Antibody Fv variants against the RNA polymerase alpha chain C-terminal domain

An antibody at this site must cover small nonpolar patches while compensating nearby charges and exposed backbone groups for the water they lose. The target was the C-terminal domain of the RNA polymerase alpha chain from Bacteroidota. All structures and binding outcomes were predicted by computation, and none was measured.

Target sequence: MKTEESNSPFGKLGNPARRALANAGITSLLELSKLTEKEFLHFHGVGKSSVPIVKEKMKEKGLGFRE

Starting Fv: VH: EVQLVESGGGLVKPGGSLRLSCAASGFSFSNYRMHWVRQTPEKRLEWVATIINDLPLTYFPDSVKGRFTISRDNAKNSLYLQMNSLRAEDTAVYYCARLFAQITPPPGRYIDVWGQGTTVTVSS VL: DIVMTQTPLSLSVTPGQPASISCKSSQRLVSEDGTTYLNWYLQKPGQSPQLLIYYVSNRASGVPDRFSGSGSGTDFTLKISRVEAEDVGVYYCMQDVDLLYTFGGGTKVEIK

A model of the two together, with the target as the first chain:
Amino acid sequence: MKTEESNSPFGKLGNPARRALANAGITSLLELSKLTEKEFLHFHGVGKSSVPIVKEKMKEKGLGFRE
Amino acid sequence: EVQLVESGGGLVKPGGSLRLSCAASGFSFSNYRMHWVRQTPEKRLEWVATIINDLPLTYFPDSVKGRFTISRDNAKNSLYLQMNSLRAEDTAVYYCARLFAQITPPPGRYIDVWGQGTTVTVSS
Amino acid sequence: DIVMTQTPLSLSVTPGQPASISCKSSQRLVSEDGTTYLNWYLQKPGQSPQLLIYYVSNRASGVPDRFSGSGSGTDFTLKISRVEAEDVGVYYCMQDVDLLYTFGGGTKVEIK
Repeated sequence: MKTEESNSPFGKLGNPARRALANAGITSLLELSKLTEKEFLHFHGVGKSSVPIVKEKMKEKGLGFRE
Repeated sequence: EVQLVESGGGLVKPGGSLRLSCAASGFSFSNYRMHWVRQTPEKRLEWVATIINDLPLTYFPDSVKGRFTISRDNAKNSLYLQMNSLRAEDTAVYYCARLFAQITPPPGRYIDVWGQGTTVTVSS
Repeated sequence: DIVMTQTPLSLSVTPGQPASISCKSSQRLVSEDGTTYLNWYLQKPGQSPQLLIYYVSNRASGVPDRFSGSGSGTDFTLKISRVEAEDVGVYYCMQDVDLLYTFGGGTKVEIK
């Protein structure tokens, strides 16, 4: 297990969603904020449960999905 | 061995179009964010396009936005750059580039592989 | 856009002597995750660029330990403790903080 939950910007995502973001090269909330919610959900391994998790983390940093 | 091989460069007049190709081998191409980066005659490096997946999800700097389109064909392990309305300042060597990303320690995100480049000359 | 300014523009070094290259950014390169997205590339004569240092100070695979990177905020430095003939080329800093990549203008290193 090489994921550091305490250092993850995305919160408590499941491993499939974490892997999908890493494979896309999205390693920060700032980069994630350049996607729309629909674009995020289209990644393989990202399910609907991932959305509120990342939205909360983005909101803490003054970020959100692109409109 | 990981390789990126660009092709399609040439001489073109201002206002013209050109399509660049990049053939990828030695890695699971579909799992990687890909870029085009150009090097001007003055040896400046300038990022010109990003494609994350085959949806596609793409990004461009203002200098080429609306004129350039990036695409990929994952079945053919190929990346493309369609360049329209070319200007003299688009003259450069165009590199295909792969982004490395790793979620396990040590985590990292950086461009790790560059092709050999293909030359585009825009001149009257 | 984040402007990256490198100094000097060129550097002529006696073999075995140290070299130091400065890169300054127009804004901080740290992201919300605490990572500073500053990388260094070397383009040797006749070759494409290759990664040298990532995230300020991490050497890429196969890069000799005579190369080191440092810095924080907006001020970054690449050092070569003892320059060798194979180190000649153009060095570029690059920022990758938010998908809008910019490079420094380059520093040419040559042997005198």

Numbering is sequential along each chain. Antibody residues are marked VH or VL, and unmarked residues belong to the target. Each round was compared with the parent sequence, the best design up to that point.

Round 1. VH Pro105→Gly replaced a CDR-H3 residue that grazed Glu4. The variant scored below the parent sequence. It could not be placed reliably on the target, perhaps because the loop depended on proline's rigidity.

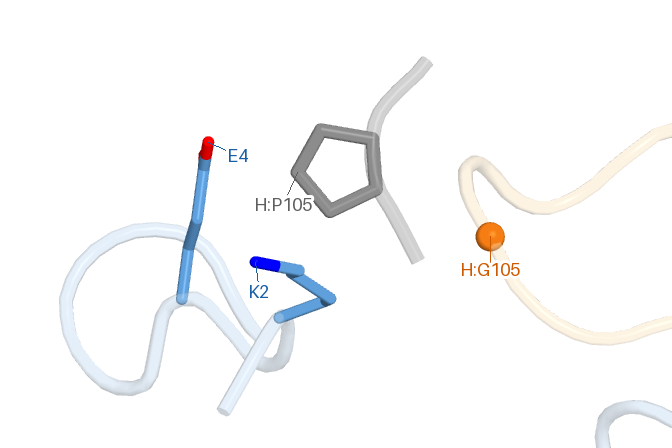
VH Pro105→Gly is overlaid on the parent pose near Lys2 and Glu4, with the old residue gray, the new one orange and the target's residues blue. Here and below, any dashes link polar atoms that lie close in one sampled model; the text follows the consensus of the predictions, so the two can differ.

Round 2. VH Asn53→Phe and VH Leu99→Gln altered a marginal contact with Phe43 and a packing contact with Gly25, respectively. The pair was predicted to be deleterious. No dependable pose emerged, and either added bulk in CDR-H2 or added polarity in CDR-H3 could have been responsible.

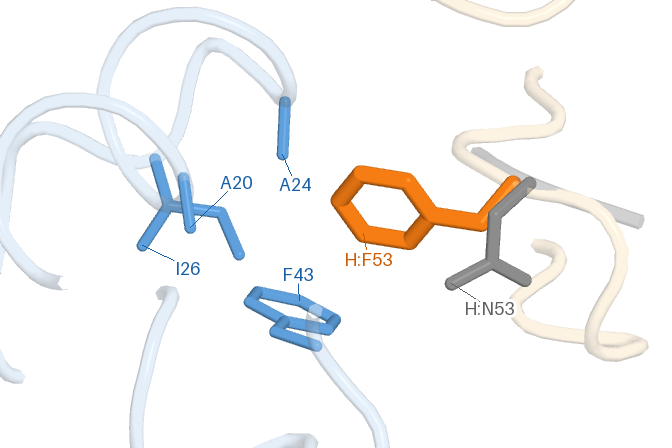
VH Asn53→Phe is shown with Ala20, Ala24, Ile26 and Phe43.

Round 3. VH Ser28→Thr in CDR-H1 and VH Thr104→Asp in CDR-H3 changed residues with no persistent target contact. The variant scored far above the parent sequence and replaced it. VH Asp104 formed a salt bridge with Arg18, which probably outweighed repulsion from nearby Glu4, although the two replacements were not tested separately. VH Thr28 remained unengaged. Elsewhere, VH Arg33 gained a main-chain hydrogen bond with Asn23, and VL Asp98 paired with Lys34.

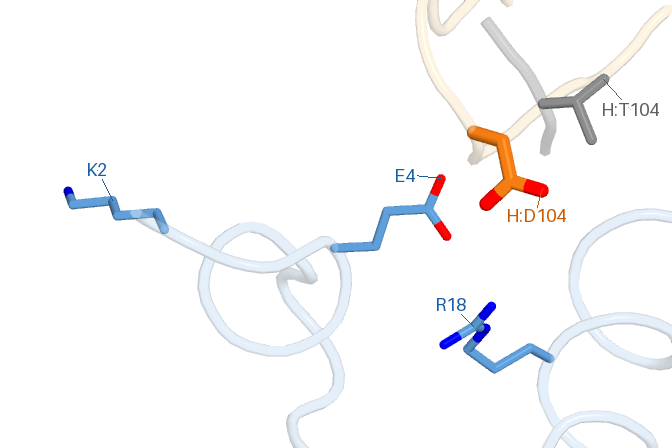
VH Thr104→Asp is shown with Lys2, Glu4 and Arg18.

Round 4. VH Asn31→Asp changed a CDR-H1 residue lying against Asn23, and VH Gly108→Ile a CDR-H3 residue skimming Thr27. Predicted to be beneficial, the pair was carried forward. VH Asp31 added a hydrogen bond to Asn23, plausibly because carboxylate is a good acceptor for an amide. VH Ile108 stayed peripheral, but neighboring VH Arg109 gained a hydrogen bond to Ser28, so either replacement may have contributed.

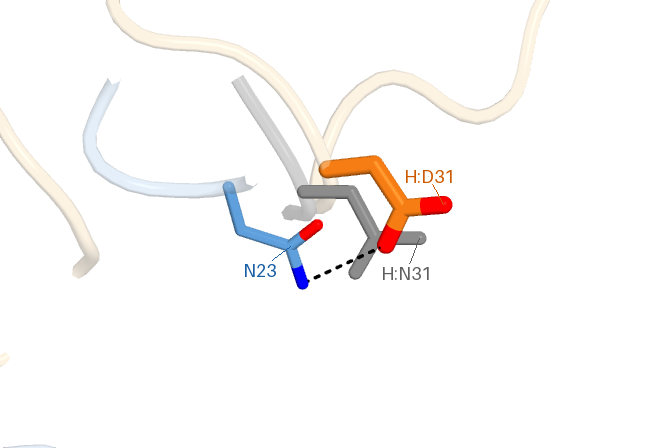
VH Asn31→Asp is shown with Asn23.

Round 5. VH Ile103→Arg replaced a CDR-H3 side chain nestled among Phe10, Arg18, Leu21, Ala22 and Thr27, while VL Leu99→Ile changed one resting on Glu31 and Lys34. The result scored far below the parent sequence. VL Ile99 kept its contacts, but VH Arg103 left the patch for Asn23, which lost its bonds to VH Asp31 and VH Arg33. A cation probably suited the largely nonpolar patch beside Arg18 poorly.

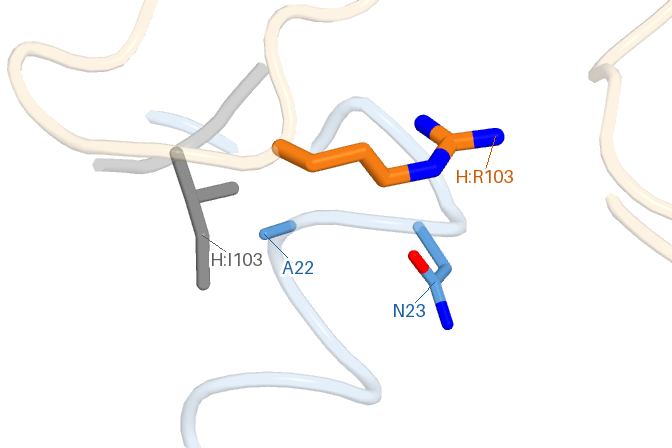
VH Ile103→Arg is shown with Ala22 and Asn23, the parent overlaid on the variant pose.

Round 6. VH Asp104→Tyr replaced the partner of Arg18, and VL Ser31→Tyr a CDR-L1 residue just reaching Leu30. Together they were predicted to be deleterious. The tyrosines lay against Glu4 and Leu30, respectively, but this packing apparently did not offset the lost salt bridge and reduced packing by VL Glu32.

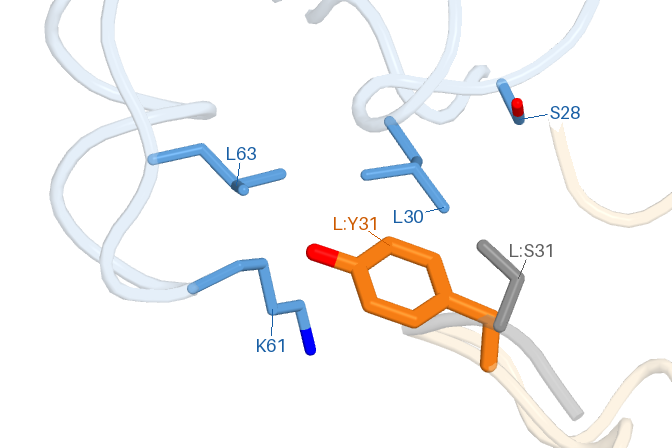
VL Ser31→Tyr is shown with Ser28, Leu30, Lys61 and Leu63.

Round 7. VH Ile52→Phe and VH Ala101→Phe enlarged residues that contacted Ala24 and Gly25, respectively. This variant scored far below the parent sequence. Its placement was uncertain, and the close approach to these small target residues may have left no room for rings.

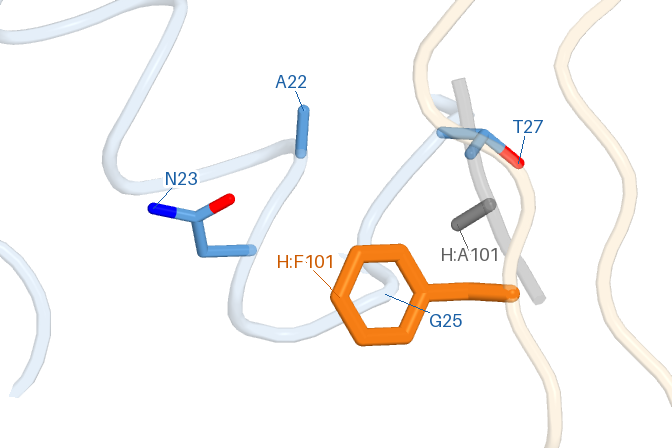
VH Ala101→Phe is shown with Ala22, Asn23, Gly25 and Thr27.

Round 8. VH Arg33→Ala accompanied VH Asp104→Ala. The arginine had hydrogen-bonded to the backbone of Asn23, Ala24 and Gly25 and paired with Glu31, while the aspartate had paired with Arg18. The combination was predicted to be strongly deleterious. No reliable complex was obtained, consistent with the removal of polar anchors from both loops.

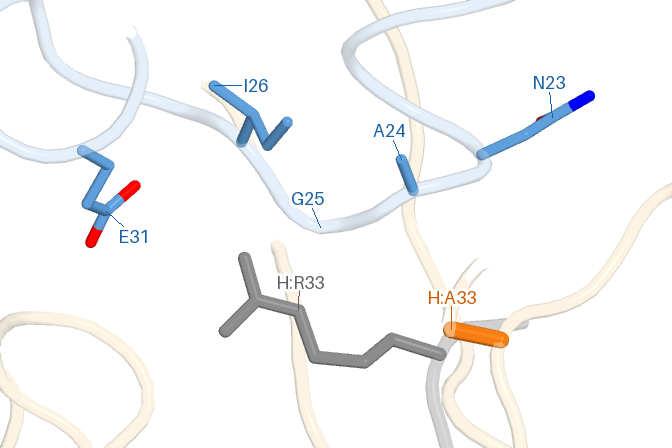
VH Arg33→Ala is shown with Asn23 through Ile26 and Glu31.

Round 9. VH Arg33→His alone changed the residue linking that backbone stretch and Glu31. It scored far below the parent sequence, with no well-defined pose. Histidine, shorter and mostly uncharged, presumably could not serve both sets of partners.

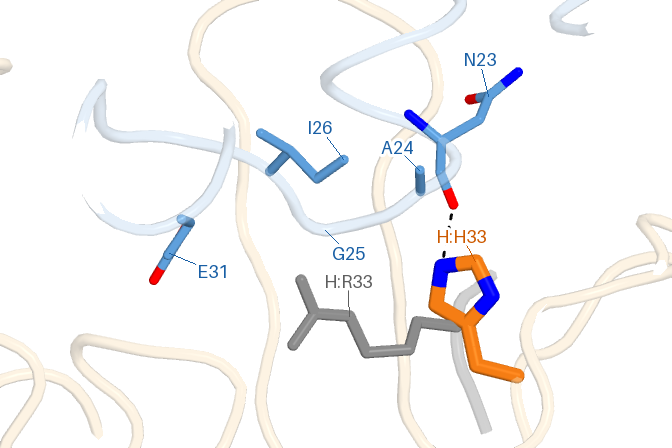
VH Arg33→His is shown with Asn23 through Ile26 and Glu31.

Round 10. VH Ile103→Val shortened the side chain on the Phe10 patch, and VH Asp104→Thr returned the partner of Arg18 to its starting identity. The predicted effect was deleterious. Valine kept the rest of the patch but missed Phe10, and threonine made no lasting contact. Both losses may have mattered.

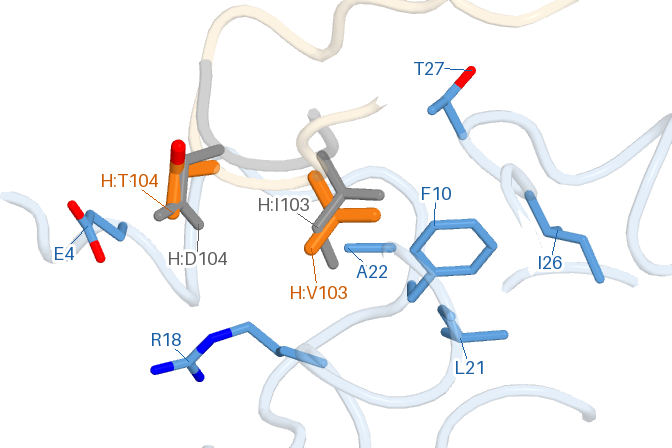
VH Ile103→Val and VH Asp104→Thr are shown with Phe10, Arg18, Leu21, Ala22 and Thr27.

Round 11. VH Asp31→Thr changed a hydrogen-bond partner of Asn23, and VL Tyr37→Arg a CDR-L1 residue brushing Ser28. The pair scored far below the parent sequence. Threonine kept the bond, and arginine only grazed Thr27 and Glu31. Packing around Phe43 shifted and VH Arg109 exchanged a hydrogen-bond partner, but the contacts did not readily explain so large a decline.

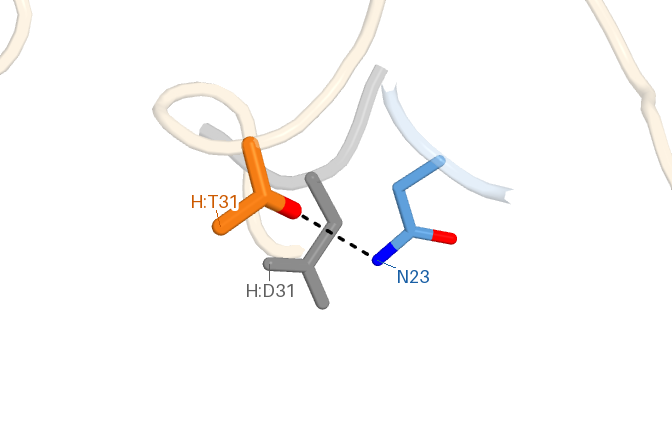
VH Asp31→Thr is shown with Asn23, the parent overlaid on the variant pose.

Round 12. VH Arg109→Lys was combined with VL Glu32→Tyr. The arginine had bonded to Thr27, Ser28 and Glu31, and the glutamate to the backbone of Leu29 and Leu30. The replacements were predicted to be strongly deleterious. Lysine retained the Glu31 salt bridge and tyrosine much of the local packing, but the hydrogen bonds from Thr27 through Leu30 disappeared. Charge and surface coverage alone thus seemed insufficient.

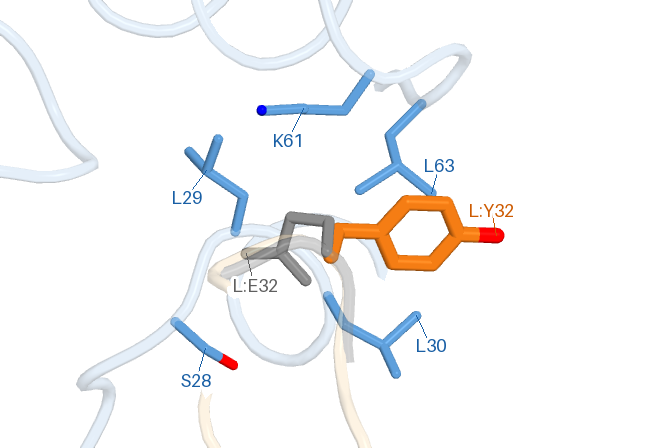
VL Glu32→Tyr is shown with Ser28, Leu29, Leu30, Lys61 and Leu63.

Round 13. VH Asp31→Met replaced a residue bonded to Asn23, and VH Tyr59→Glu one at the fringe of Lys34 and Leu35. The variant scored far below the parent sequence. Without a trustworthy pose, loss of a hydrogen-bond acceptor could not be distinguished from the cost of a new charge in CDR-H2.

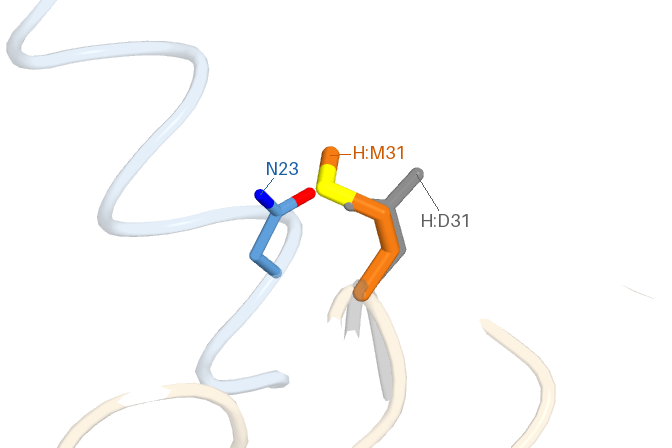
VH Asp31→Met is overlaid on the parent pose near Asn23.

Round 14. VH Ala101→Pro changed a CDR-H3 residue seated against Gly25. It was predicted to be strongly deleterious. Proline made only glancing contact with Ala22, the hydrogen bonds to Asn23 were lost, and VH Ile103 withdrew from Arg18. As with phenylalanine here, the ring may have disturbed a close fit.

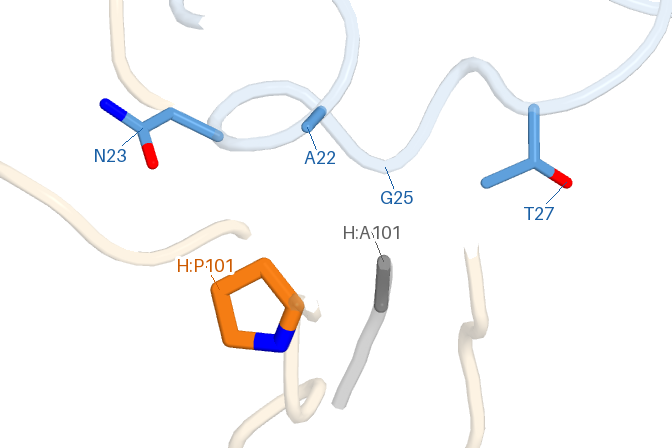
VH Ala101→Pro is shown with Ala22, Asn23, Gly25 and Thr27.

Round 15. VL Ser31→Asp altered the CDR-L1 residue that lightly contacted Leu30. It scored above the parent sequence and was retained. Aspartate lay against Ser28 and Leu30, and VL Asp33 gained a salt bridge with Lys61. VL Glu32 traded packing against Leu30 and Leu63 for Ser28, which lost its bond to VH Arg109. The predicted benefit probably came from this reseating of the loop.

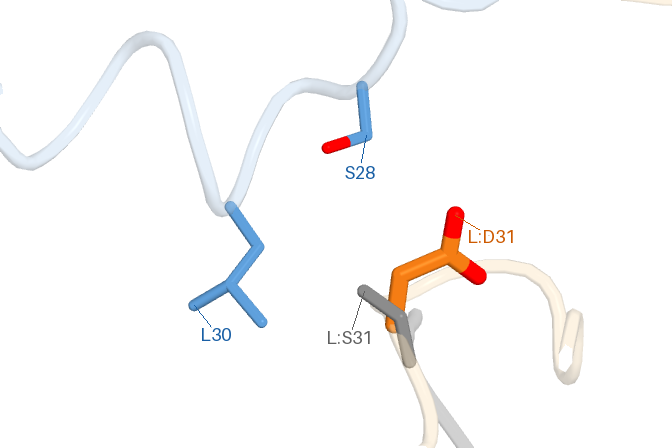
VL Ser31→Asp is shown with Ser28 and Leu30.

Round 16. VH Leu57→Phe changed a CDR-H2 residue covering Leu35, Glu39 and Phe43, and VH Pro105→Met one now resting on Asn7. The pair scored below the parent sequence. Phenylalanine kept Glu39 and reached His42 but gave up both hydrophobic partners, while methionine found no stable contact. Poorer packing or a looser CDR-H3 could have accounted for this.

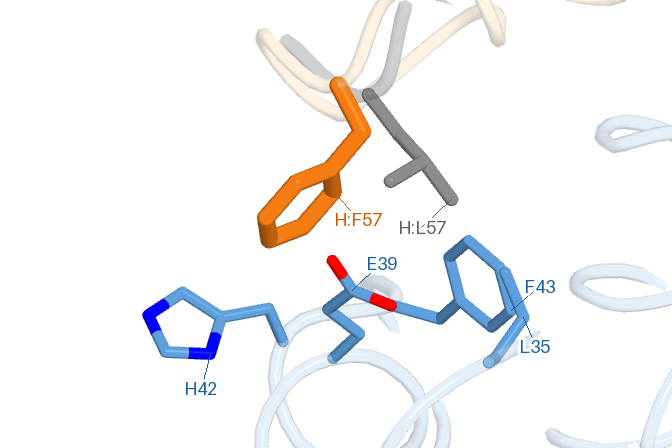
VH Leu57→Phe is shown with Leu35, Glu39, His42 and Phe43.

Round 17. VH Ile103→Tyr and VH Arg109→Tyr replaced the occupant of the Phe10 patch and the partner of Thr27 and Glu31. The predicted outcome was strongly deleterious. No convincing pose was found, possibly because one ring crowded the patch and the other could not form a salt bridge.

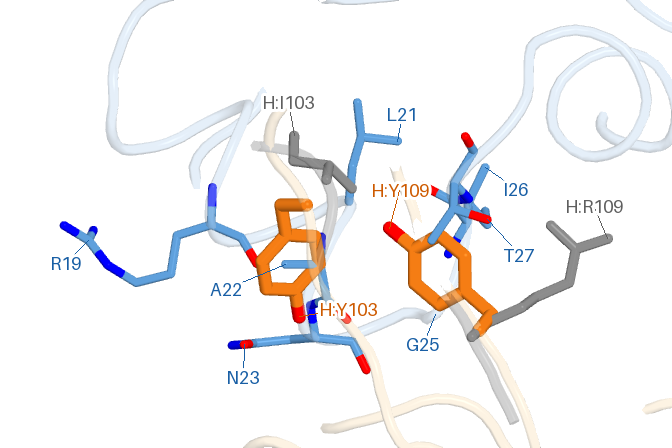
VH Ile103→Tyr and VH Arg109→Tyr are overlaid on the parent pose near Leu21, Ala22, Gly25 and Thr27.

The best design was that of round 15, which scored far above the starting Fv. It carried VH Ser28→Thr, VH Asn31→Asp, VH Thr104→Asp, VH Gly108→Ile and VL Ser31→Asp.

Final Fv: VH: EVQLVESGGGLVKPGGSLRLSCAASGFTFSDYRMHWVRQTPEKRLEWVATIINDLPLTYFPDSVKGRFTISRDNAKNSLYLQMNSLRAEDTAVYYCARLFAQIDPPPIRYIDVWGQGTTVTVSS VL: DIVMTQTPLSLSVTPGQPASISCKSSQRLVDEDGTTYLNWYLQKPGQSPQLLIYYVSNRASGVPDRFSGSGSGTDFTLKISRVEAEDVGVYYCMQDVDLLYTFGGGTKVEIK

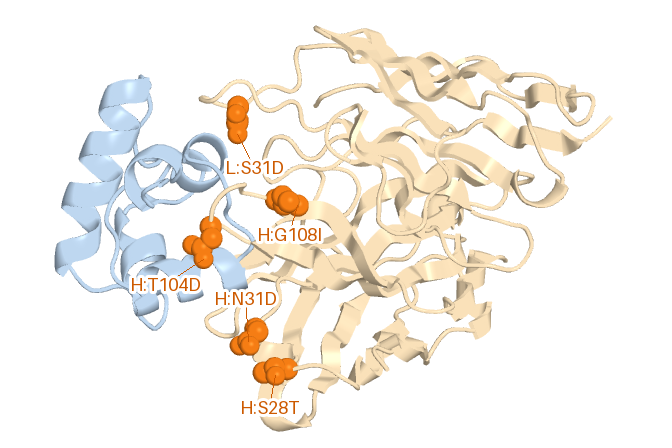
The final complex is shown with the target pale blue, the Fv pale orange and side chains differing from the start as orange spheres.

The predictions favored a binder that combined backbone recognition with close packing. Single replacements supported arginine at VH 33 for the Ala24 and Gly25 backbone and Glu31, a compact alanine at VH 101, proline at VH 105, and aspartate at VL 31 beside Ser28 and Leu30. Paired replacements pointed less directly to aliphatic side chains at VH 103 and VH 57, arginine at VH 109, and carboxylates at VH 104 for Arg18, VH 31 for Asn23 and VL 32 for the Leu29 and Leu30 backbone. The predictions disfavored rings near Ala24 and Gly25, charge or aromatic bulk on the Phe10 patch, and the exchange of hydrogen bonds or salt bridges for packing alone.